Interviewer: The target is the twitching motility protein PilT from Clostridia, possibly just one domain of it: MVKLISGKMGSGKTKRIIQLANEAMEKSAGHVVFIDDDKRHMYDLKHDLRFISMADYPVTSISEFLGFVCGVISNDYDIEHIFIDGLCKVMDCKVTQTPEFVSKLEEISKRYDISFIATISCDELPSELDGYLI

The starting nanobody, numbered sequentially along its chain, is: QVQLQESGGGSVQAGGSLKLSCAASGRTLSSYSIGWFRQAPGQDREFVATISPIDITTYADSVKGRFTISRDNAKNTGYLQMNSLKPEDTAVYYCAASTDFDIEYEEYVDYWGQGTQVTVSS

The two are predicted to dock like this:
């Protein structure tokens, strides 16, 4: 499955996705990965969760980020959940490009049986994505 | 305001099954945890099951393996499938909703349903 949390900057999306990631760590049998644009929130997460800061990697496009995610998955077949804080920041993309990316995440989710939960900072979410909102 | 309405309660013999529904109106439940609690006569209300917005489930030990919680966000409805029912499952069952992911405690519940009676006879 793919789920999205949207809203303006400062609307509590990061706090919400961190809470959901920590709940998933407590209750999941498999592994949990959390991807953020930097390390600011690393210490708010349970310590045995796999934290990835995209600031550590030269990823600057949607297609590079998709390749990165596939690399993470190929190295760990026990992943159940991947959390992405700041989807447009980690991909360096505009909100209008997110429907195409979410479609690719759904394909990956079905192929590998992985749940994706992501935040998107925006004033107005593309309407194609309304069905993914939590 | 969210209004919750339970249905599907009734009488069944031990070993039987029932499916409870919790229909919401006023707001969509997609961002909420949905829970079920129950209260037998003379007892405190106790936690039964919860499902998070990302479909992570938790069950009380007394129902684990027999009950299954689920949700359908398109229908704005939560469900509790109850199998292998025992007389000790006899209670009023309450639907609960909260924005807090730790709904296992009733002080974190934002909205309650009216309750539906489940009676399991020997």
């Amino acid at each position: 499955m793919v789920k999205l949390i949207s809203g303006k900057m400062g609307s509590g999306k990061t706090k919400r996705i961190i809470q959901l990631a920590n709940e998933a760590m407590e209750k999941s049998a498999g592994h949990v990965v959390f991807i953020d644009d930097d390390k600011r929130h690393m210490y708010d997460l349970k310590h045995d969760l796999r934290f990835i800061s995209m600031a550590d990697y030269p990823v600057t496009s949607i297609s590079e980020f998709l390749g990165f995610v596939c690399g993470v998955i190929s190295n760990d077949y026990d992943i159940e959940h991947i959390f992405i804080d700041g989807l447009c920041k980690v991909m360096d993309c505009k909100v209008t490009q997110t429907p195409e990316f979410v479609s690719k995440l759904e394909e990956i989710s079905k192929r590998y049986d992985i749940s994706f939960i992501a935040t998107i900072s925006c004033d107005e979410l593309p309407s194609e994505l309304d069905g993914y909102l939590i | 305001q969210v209004q919750l309405q339970e249905s599907g309660g009734g009488s069944v013999q031990a070993g039987g099954s029932l499916k409870l529904s919790c229909a919401a109106s006023g707001r969509t439940l997609s961002s909420y945890s949905i829970g079920w609690f129950r209260q037998a006569p003379g007892q405190d209300r106790e936690f039964v099951a919860t499902i998070s917005p990302i479909d992570i489930t938790t069950y009380a030990d007394s129902v684990k393996g027999r009950f299954t919680i689920s949700r359908d966000n398109a229908k704005n409805t939560g469900y509790l499938q109850m199998n292998s029912l025992k007389p000790e499952d006899t209670a009023v069952y309450y639907c609960a909703a909260s924005t807090d992911f730790d709904i296992e405690y009733e002080e974190y519940v934002d909205y309650w349903g009216q309750g539906t009676q489940v009676t399991v006879s020997s």

Designer: Every structure and outcome here is a computational prediction, and none comes from an assay.

Interviewer: The first design changes the binder with D55V and T58E in CDR2 and F101L in CDR3. D55 grazes the target's M1, T58 hydrogen bonds to its K27, and F101 rests on its Q19 and E23. Is predicted binding better, worse or the same?

Designer: Worse. No reliable pose emerges, so I cannot describe new contacts or blame any one change. The starting sequence remains the running best.

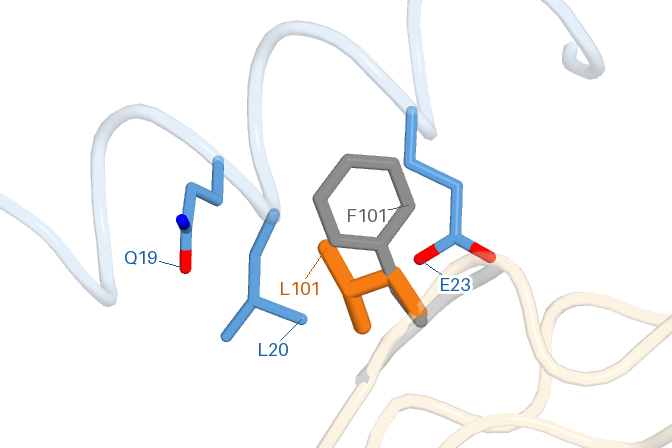
F101L laid onto the earlier pose, with the old side chain gray, the new one orange, and target residues Q19, L20 and E23 blue. Only one of the repeated predictions is pictured each time, with dashes for its possible hydrogen bonds; the text goes by what most predictions agree on, which may be fewer bonds.

Interviewer: Next come S30V in CDR1 and S52N and P53D in CDR2. S30 hydrogen bonds to the backbone of target L133, S52 brushes E23, and P53 lies against I134. Would this bind more weakly or more strongly?

Designer: More weakly, by prediction, and its placement is uncertain. Aspartate may be a poor neighbor for the nonpolar I134, but the changes cannot be separated.

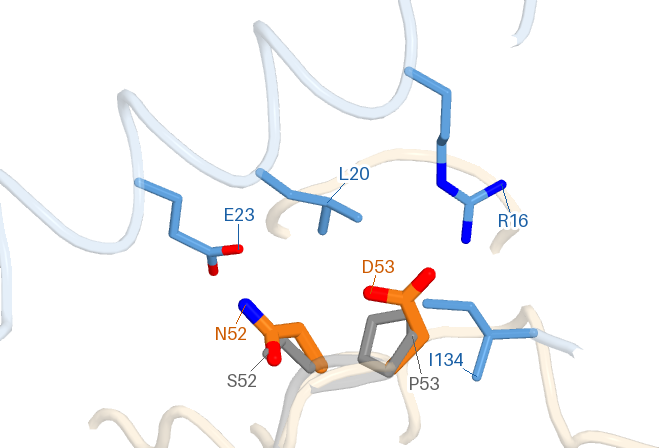
P53D and S52N laid onto the earlier pose near target R16, L20, E23 and I134.

Interviewer: S52 only just reaches target E23, as does E104 in CDR3 with target K27. How does predicted affinity respond to S52R with E104D?

Designer: It falls, with no trustworthy pose. Arginine could complement E23 in charge yet be too bulky, and the shorter aspartate might not reach K27. Both are guesses.

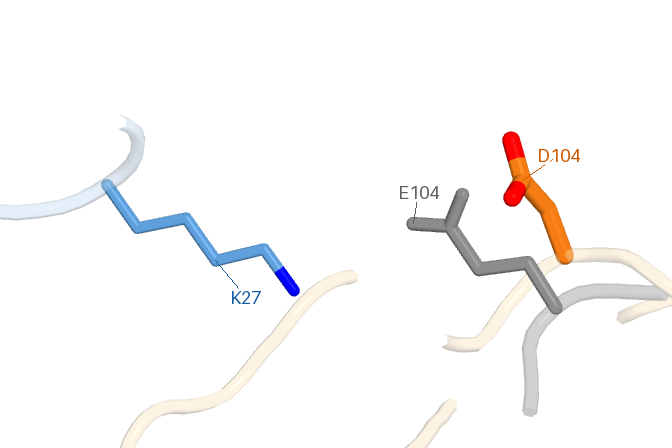
E104D laid onto the earlier pose beside target K27.

Interviewer: Would F101L alone, replacing the ring against target Q19 and E23, be a step backward?

Designer: No, it is a large predicted step forward and becomes the running best. L101 keeps those partners and also packs against L20. Leucine probably fits this helical surface more closely than a flat ring can. The first design's setback therefore seems to involve its CDR2 changes.

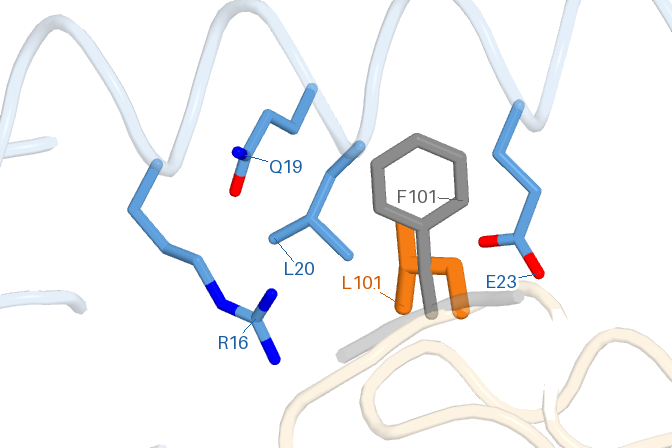
F101L beside target R16, Q19, L20 and E23.

Interviewer: Now add S31P in CDR1 and T99L in CDR3. Both old residues hydrogen bond to target R16 through their backbones, and S31 also sits against I134. Does the target get a stronger partner?

Designer: Yes, a stronger one in the model, and both changes carry forward. P31 and L99 preserve the same contacts, which leaves the gain unexplained. Proline may stiffen its loop, but neither change can take the credit alone.

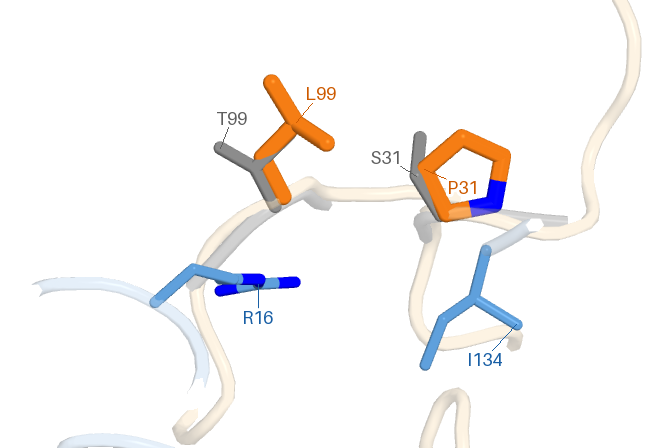
S31P and T99L near target R16 and I134.

Interviewer: Consider S30D, S33M and D55S. In the running best, S30 bonds to target L133's backbone and packs against I134, S33 in CDR1 has no lasting contact, and D55 skims M1 and K3. Better, worse or the same?

Designer: Predicted binding is worse. D30 only grazes L133 and I134, M33 finds no steady partner, and S55 brushes just M1. P31 also loses its packing on I134, while S52 loses a hydrogen bond to E23 and I56 its packing there. That suggests a wider loosening of the interface.

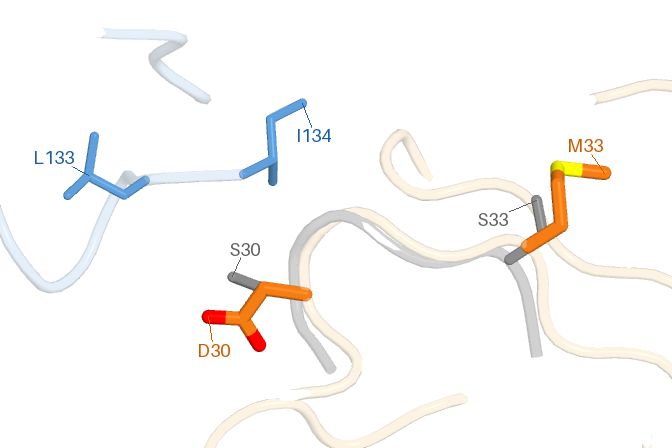
S30D and S33M with target L133 and I134.

Interviewer: Would S30D by itself, replacing the serine that holds target L133 and I134, bind more weakly or more strongly?

Designer: More weakly, the prediction says. D30 hardly reaches either residue. Serine's hydroxyl can donate a hydrogen bond to a backbone carbonyl and a charged aspartate cannot, which may explain the cost in this setting.

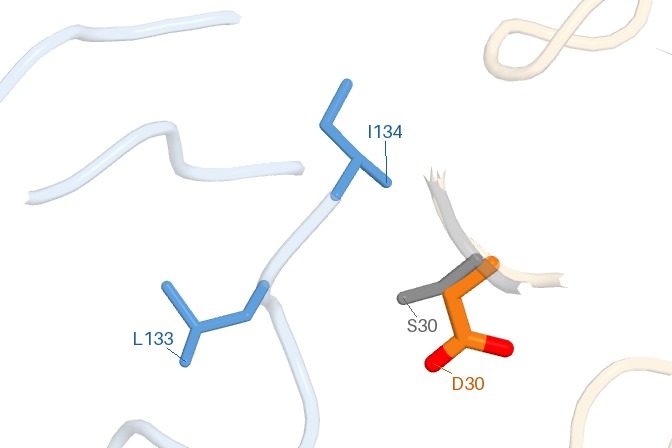
S30D beside target L133 and I134.

Interviewer: What happens to predicted affinity when that change at the L133 and I134 contact, S30D, is paired with S33M, whose serine has no stable partner?

Designer: It falls below the running best. D30 again makes only glancing contact, and M33 just brushes target E23, apparently too little to compensate.

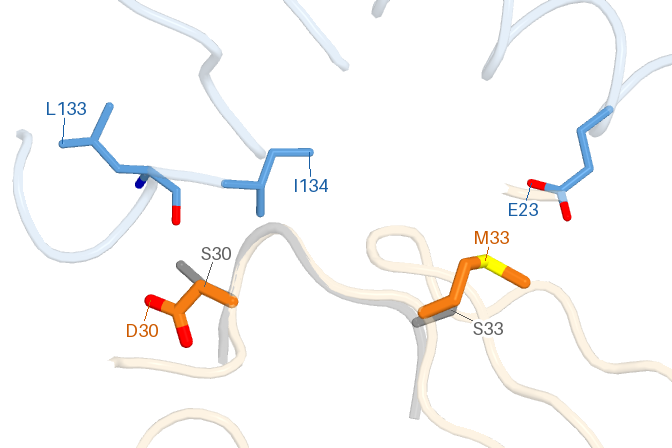
S30D and S33M near target E23, L133 and I134.

Interviewer: Take P31S with L101P. P31 contacts target R16 and I134, and L101 covers Q19, L20 and E23. Is this a step backward?

Designer: Yes, predicted binding worsens sharply. S31 keeps the R16 bond and hydrogen bonds to I134's backbone, but P101 retains only Q19. S30's packing on I134, S52's bond to E23 and L99's bond to R16 all disappear. I suspect proline covers too little helix and distorts CDR3, though the change at 31 may contribute.

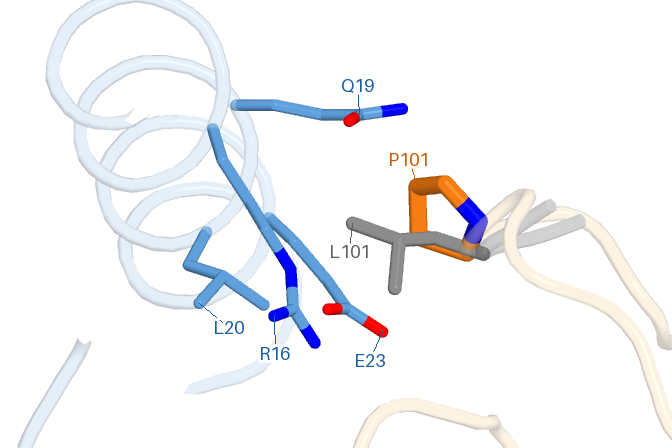
L101P beside target R16, Q19, L20 and E23.

Interviewer: D55 makes only light contact with target M1 and K3. Does D55S alone give a stronger partner?

Designer: No, a far weaker one by prediction. S55 still brushes M1 but no longer K3. Such faint contacts hardly explain the size of the drop. The negative charge may attract K3, or aspartate may help shape CDR2.

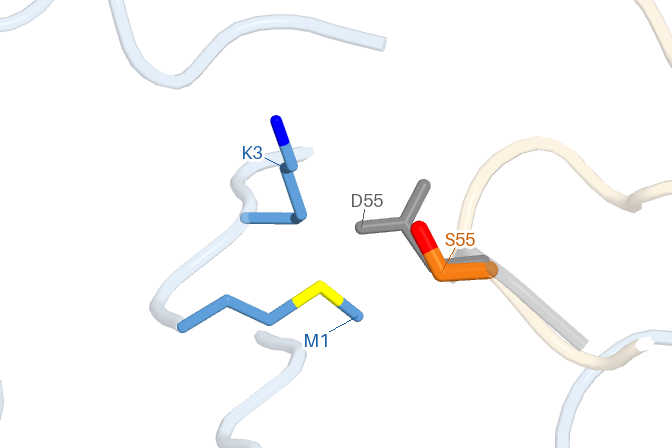
D55S beside target M1 and K3.

Interviewer: Next are S30M, D55W and I56Y. S30 holds target L133 and I134, D55 skims M1 and K3, and I56 in CDR2 lies across E23, A24 and K27. Better, worse or the same?

Designer: Much worse in the prediction, with no dependable pose. Neighboring aromatics could crowd CDR2, and the design also gives up S30's hydroxyl and D55's charge. The cause remains open.

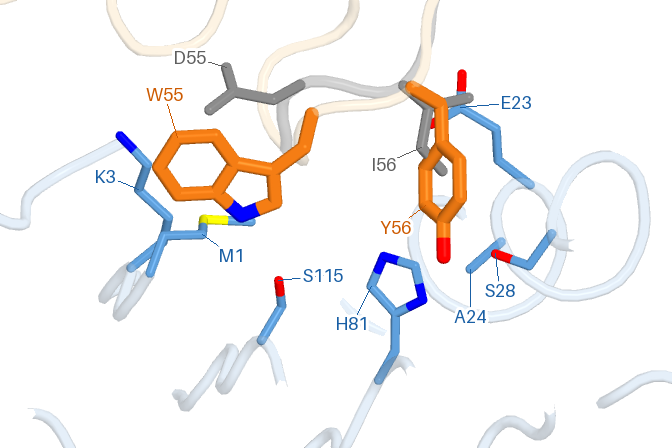
I56Y and D55W laid onto the earlier pose near target M1, K3, E23, A24 and H81.

Interviewer: T28 in CDR1 has no consistent contact with the target. Would T28S bind more weakly or more strongly?

Designer: Probably neither, as the predictions are roughly equal. S28 also stays clear, so losing a methyl group seems to matter little. The running best keeps T28.

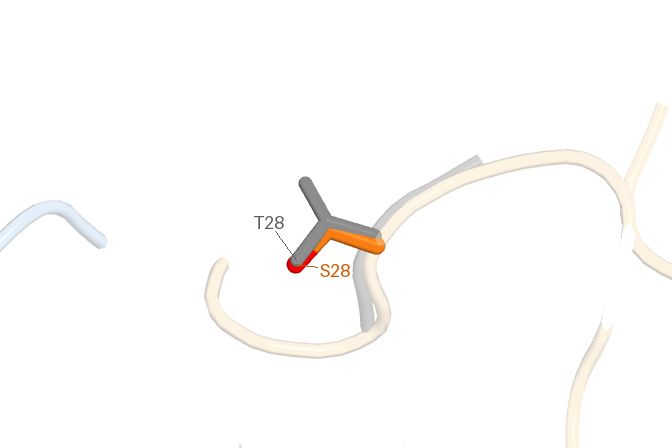
T28S, with no target residue close enough to draw.

Interviewer: Now combine S30D with D102R and D110E in CDR3. S30 holds target L133 and I134, while neither aspartate has a steady partner. How does predicted affinity move?

Designer: It rises, and this becomes the running best with all three changes. D30 still only grazes L133 and I134, and R102 and E110 make no lasting target contact, but D55 now packs against M1. Since S30D alone is unfavorable, the gain presumably depends on one or both CDR3 changes. They might alter loop shape or charge balance, but the contacts do not show how.

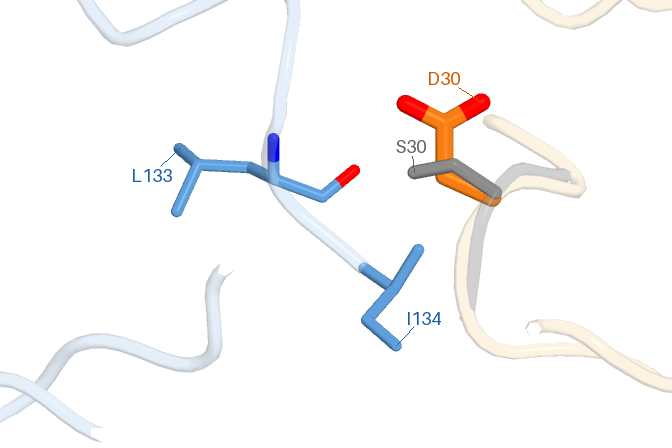
S30D beside target L133 and I134.

Interviewer: T58 now only brushes target K27, and L101 packs against Q19, L20 and E23. Would T58N with L101I be a step backward?

Designer: Yes, predicted binding worsens greatly. N58 settles against K27, but I101 loses L20. D55's packing on M1 and L99's backbone bond to R16 also go. Those losses seem to outweigh anything N58 adds.

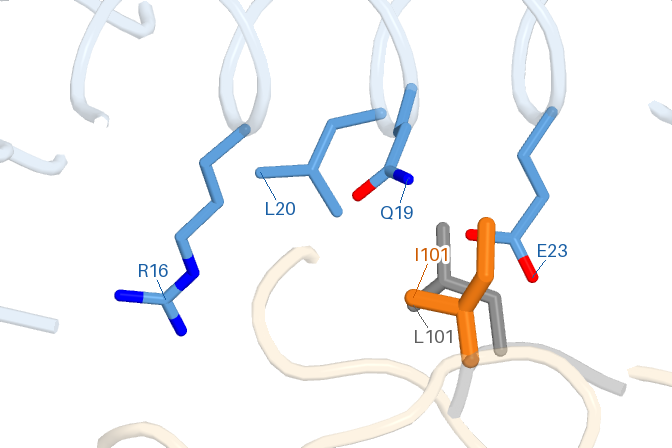
L101I near target R16, Q19, L20 and E23.

Interviewer: What about S52R, P53E and L101N? S52 hydrogen bonds to target E23, P53 rests on I134, and L101 spans Q19, L20 and E23. Is this a stronger partner?

Designer: No, it is predicted to be far weaker, and no convincing pose appears. Polar side chains facing L20 and I134 plausibly spoil nonpolar packing, and arginine may crowd position 52, but their shares are unknown.

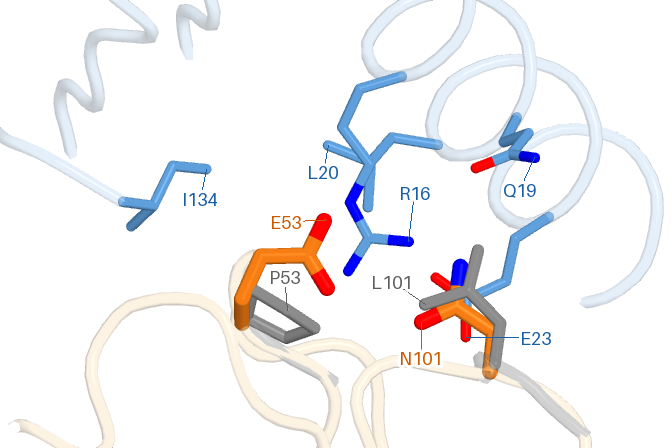
L101N and P53E laid onto the earlier pose near target R16, Q19, L20, E23 and I134.

Interviewer: With L101I alone, replacing the leucine against target Q19, L20 and E23, is binding better, worse or the same?

Designer: Predicted binding is far worse, even without T58N. I101 keeps Q19 and E23 but misses L20, and L99 again loses its bond to R16. Isoleucine matches leucine in size but branches nearer the backbone, so shape probably decides the fit. Phenylalanine and proline miss L20 too.

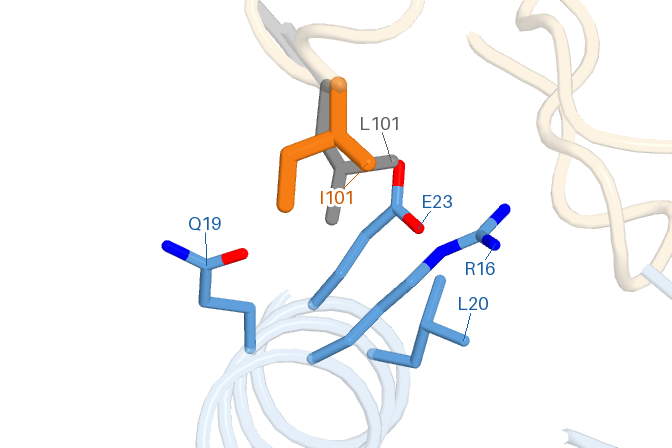
L101I beside target R16, Q19, L20 and E23.

Interviewer: Which design is best overall?

Designer: The one carrying S30D, S31P, T99L, F101L, D102R and D110E. It is predicted to bind far better than the start, with a confidently modelled interface. Its sequence is: QVQLQESGGGSVQAGGSLKLSCAASGRTLDPYSIGWFRQAPGQDREFVATISPIDITTYADSVKGRFTISRDNAKNTGYLQMNSLKPEDTAVYYCAASLDLRIEYEEYVEYWGQGTQVTVSS

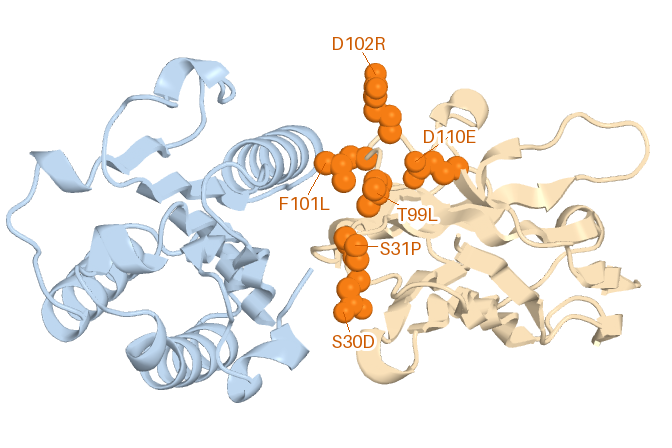
The whole final complex, with the target pale blue, the binder pale orange, and side chains that differ from the start as orange spheres.

Interviewer: What does this target want from a binder?

Designer: The predictions favor close nonpolar packing bordered by polar contacts. The clearest preference is leucine at binder position 101, against the target's helical Q19, L20 and E23. In CDR2, I54 packs against L20 and the strand residues M1, F83 and I117, while I56 covers E23, A24, K27 and H81. Both look well suited, though neither is varied alone. Aspartate is favored at 55, against M1, however light its contacts first appear.

Around that core, binder P31 and P53 rest on the target's terminal I134, and the backbones of P31 and L99 hydrogen bond to R16. The small, polar S52 bonds to E23, and the acidic E104 forms a salt bridge with K27.

The predictions argue against isoleucine or phenylalanine at 101 and serine at 55. More tentatively, since these appear only in combinations, they disfavor proline or asparagine at 101, arginine at 52, acids at 53, and aromatics at 55 and 56. Aspartate at 30 comes out ahead only alongside R102 and E110, so those changes are best kept together.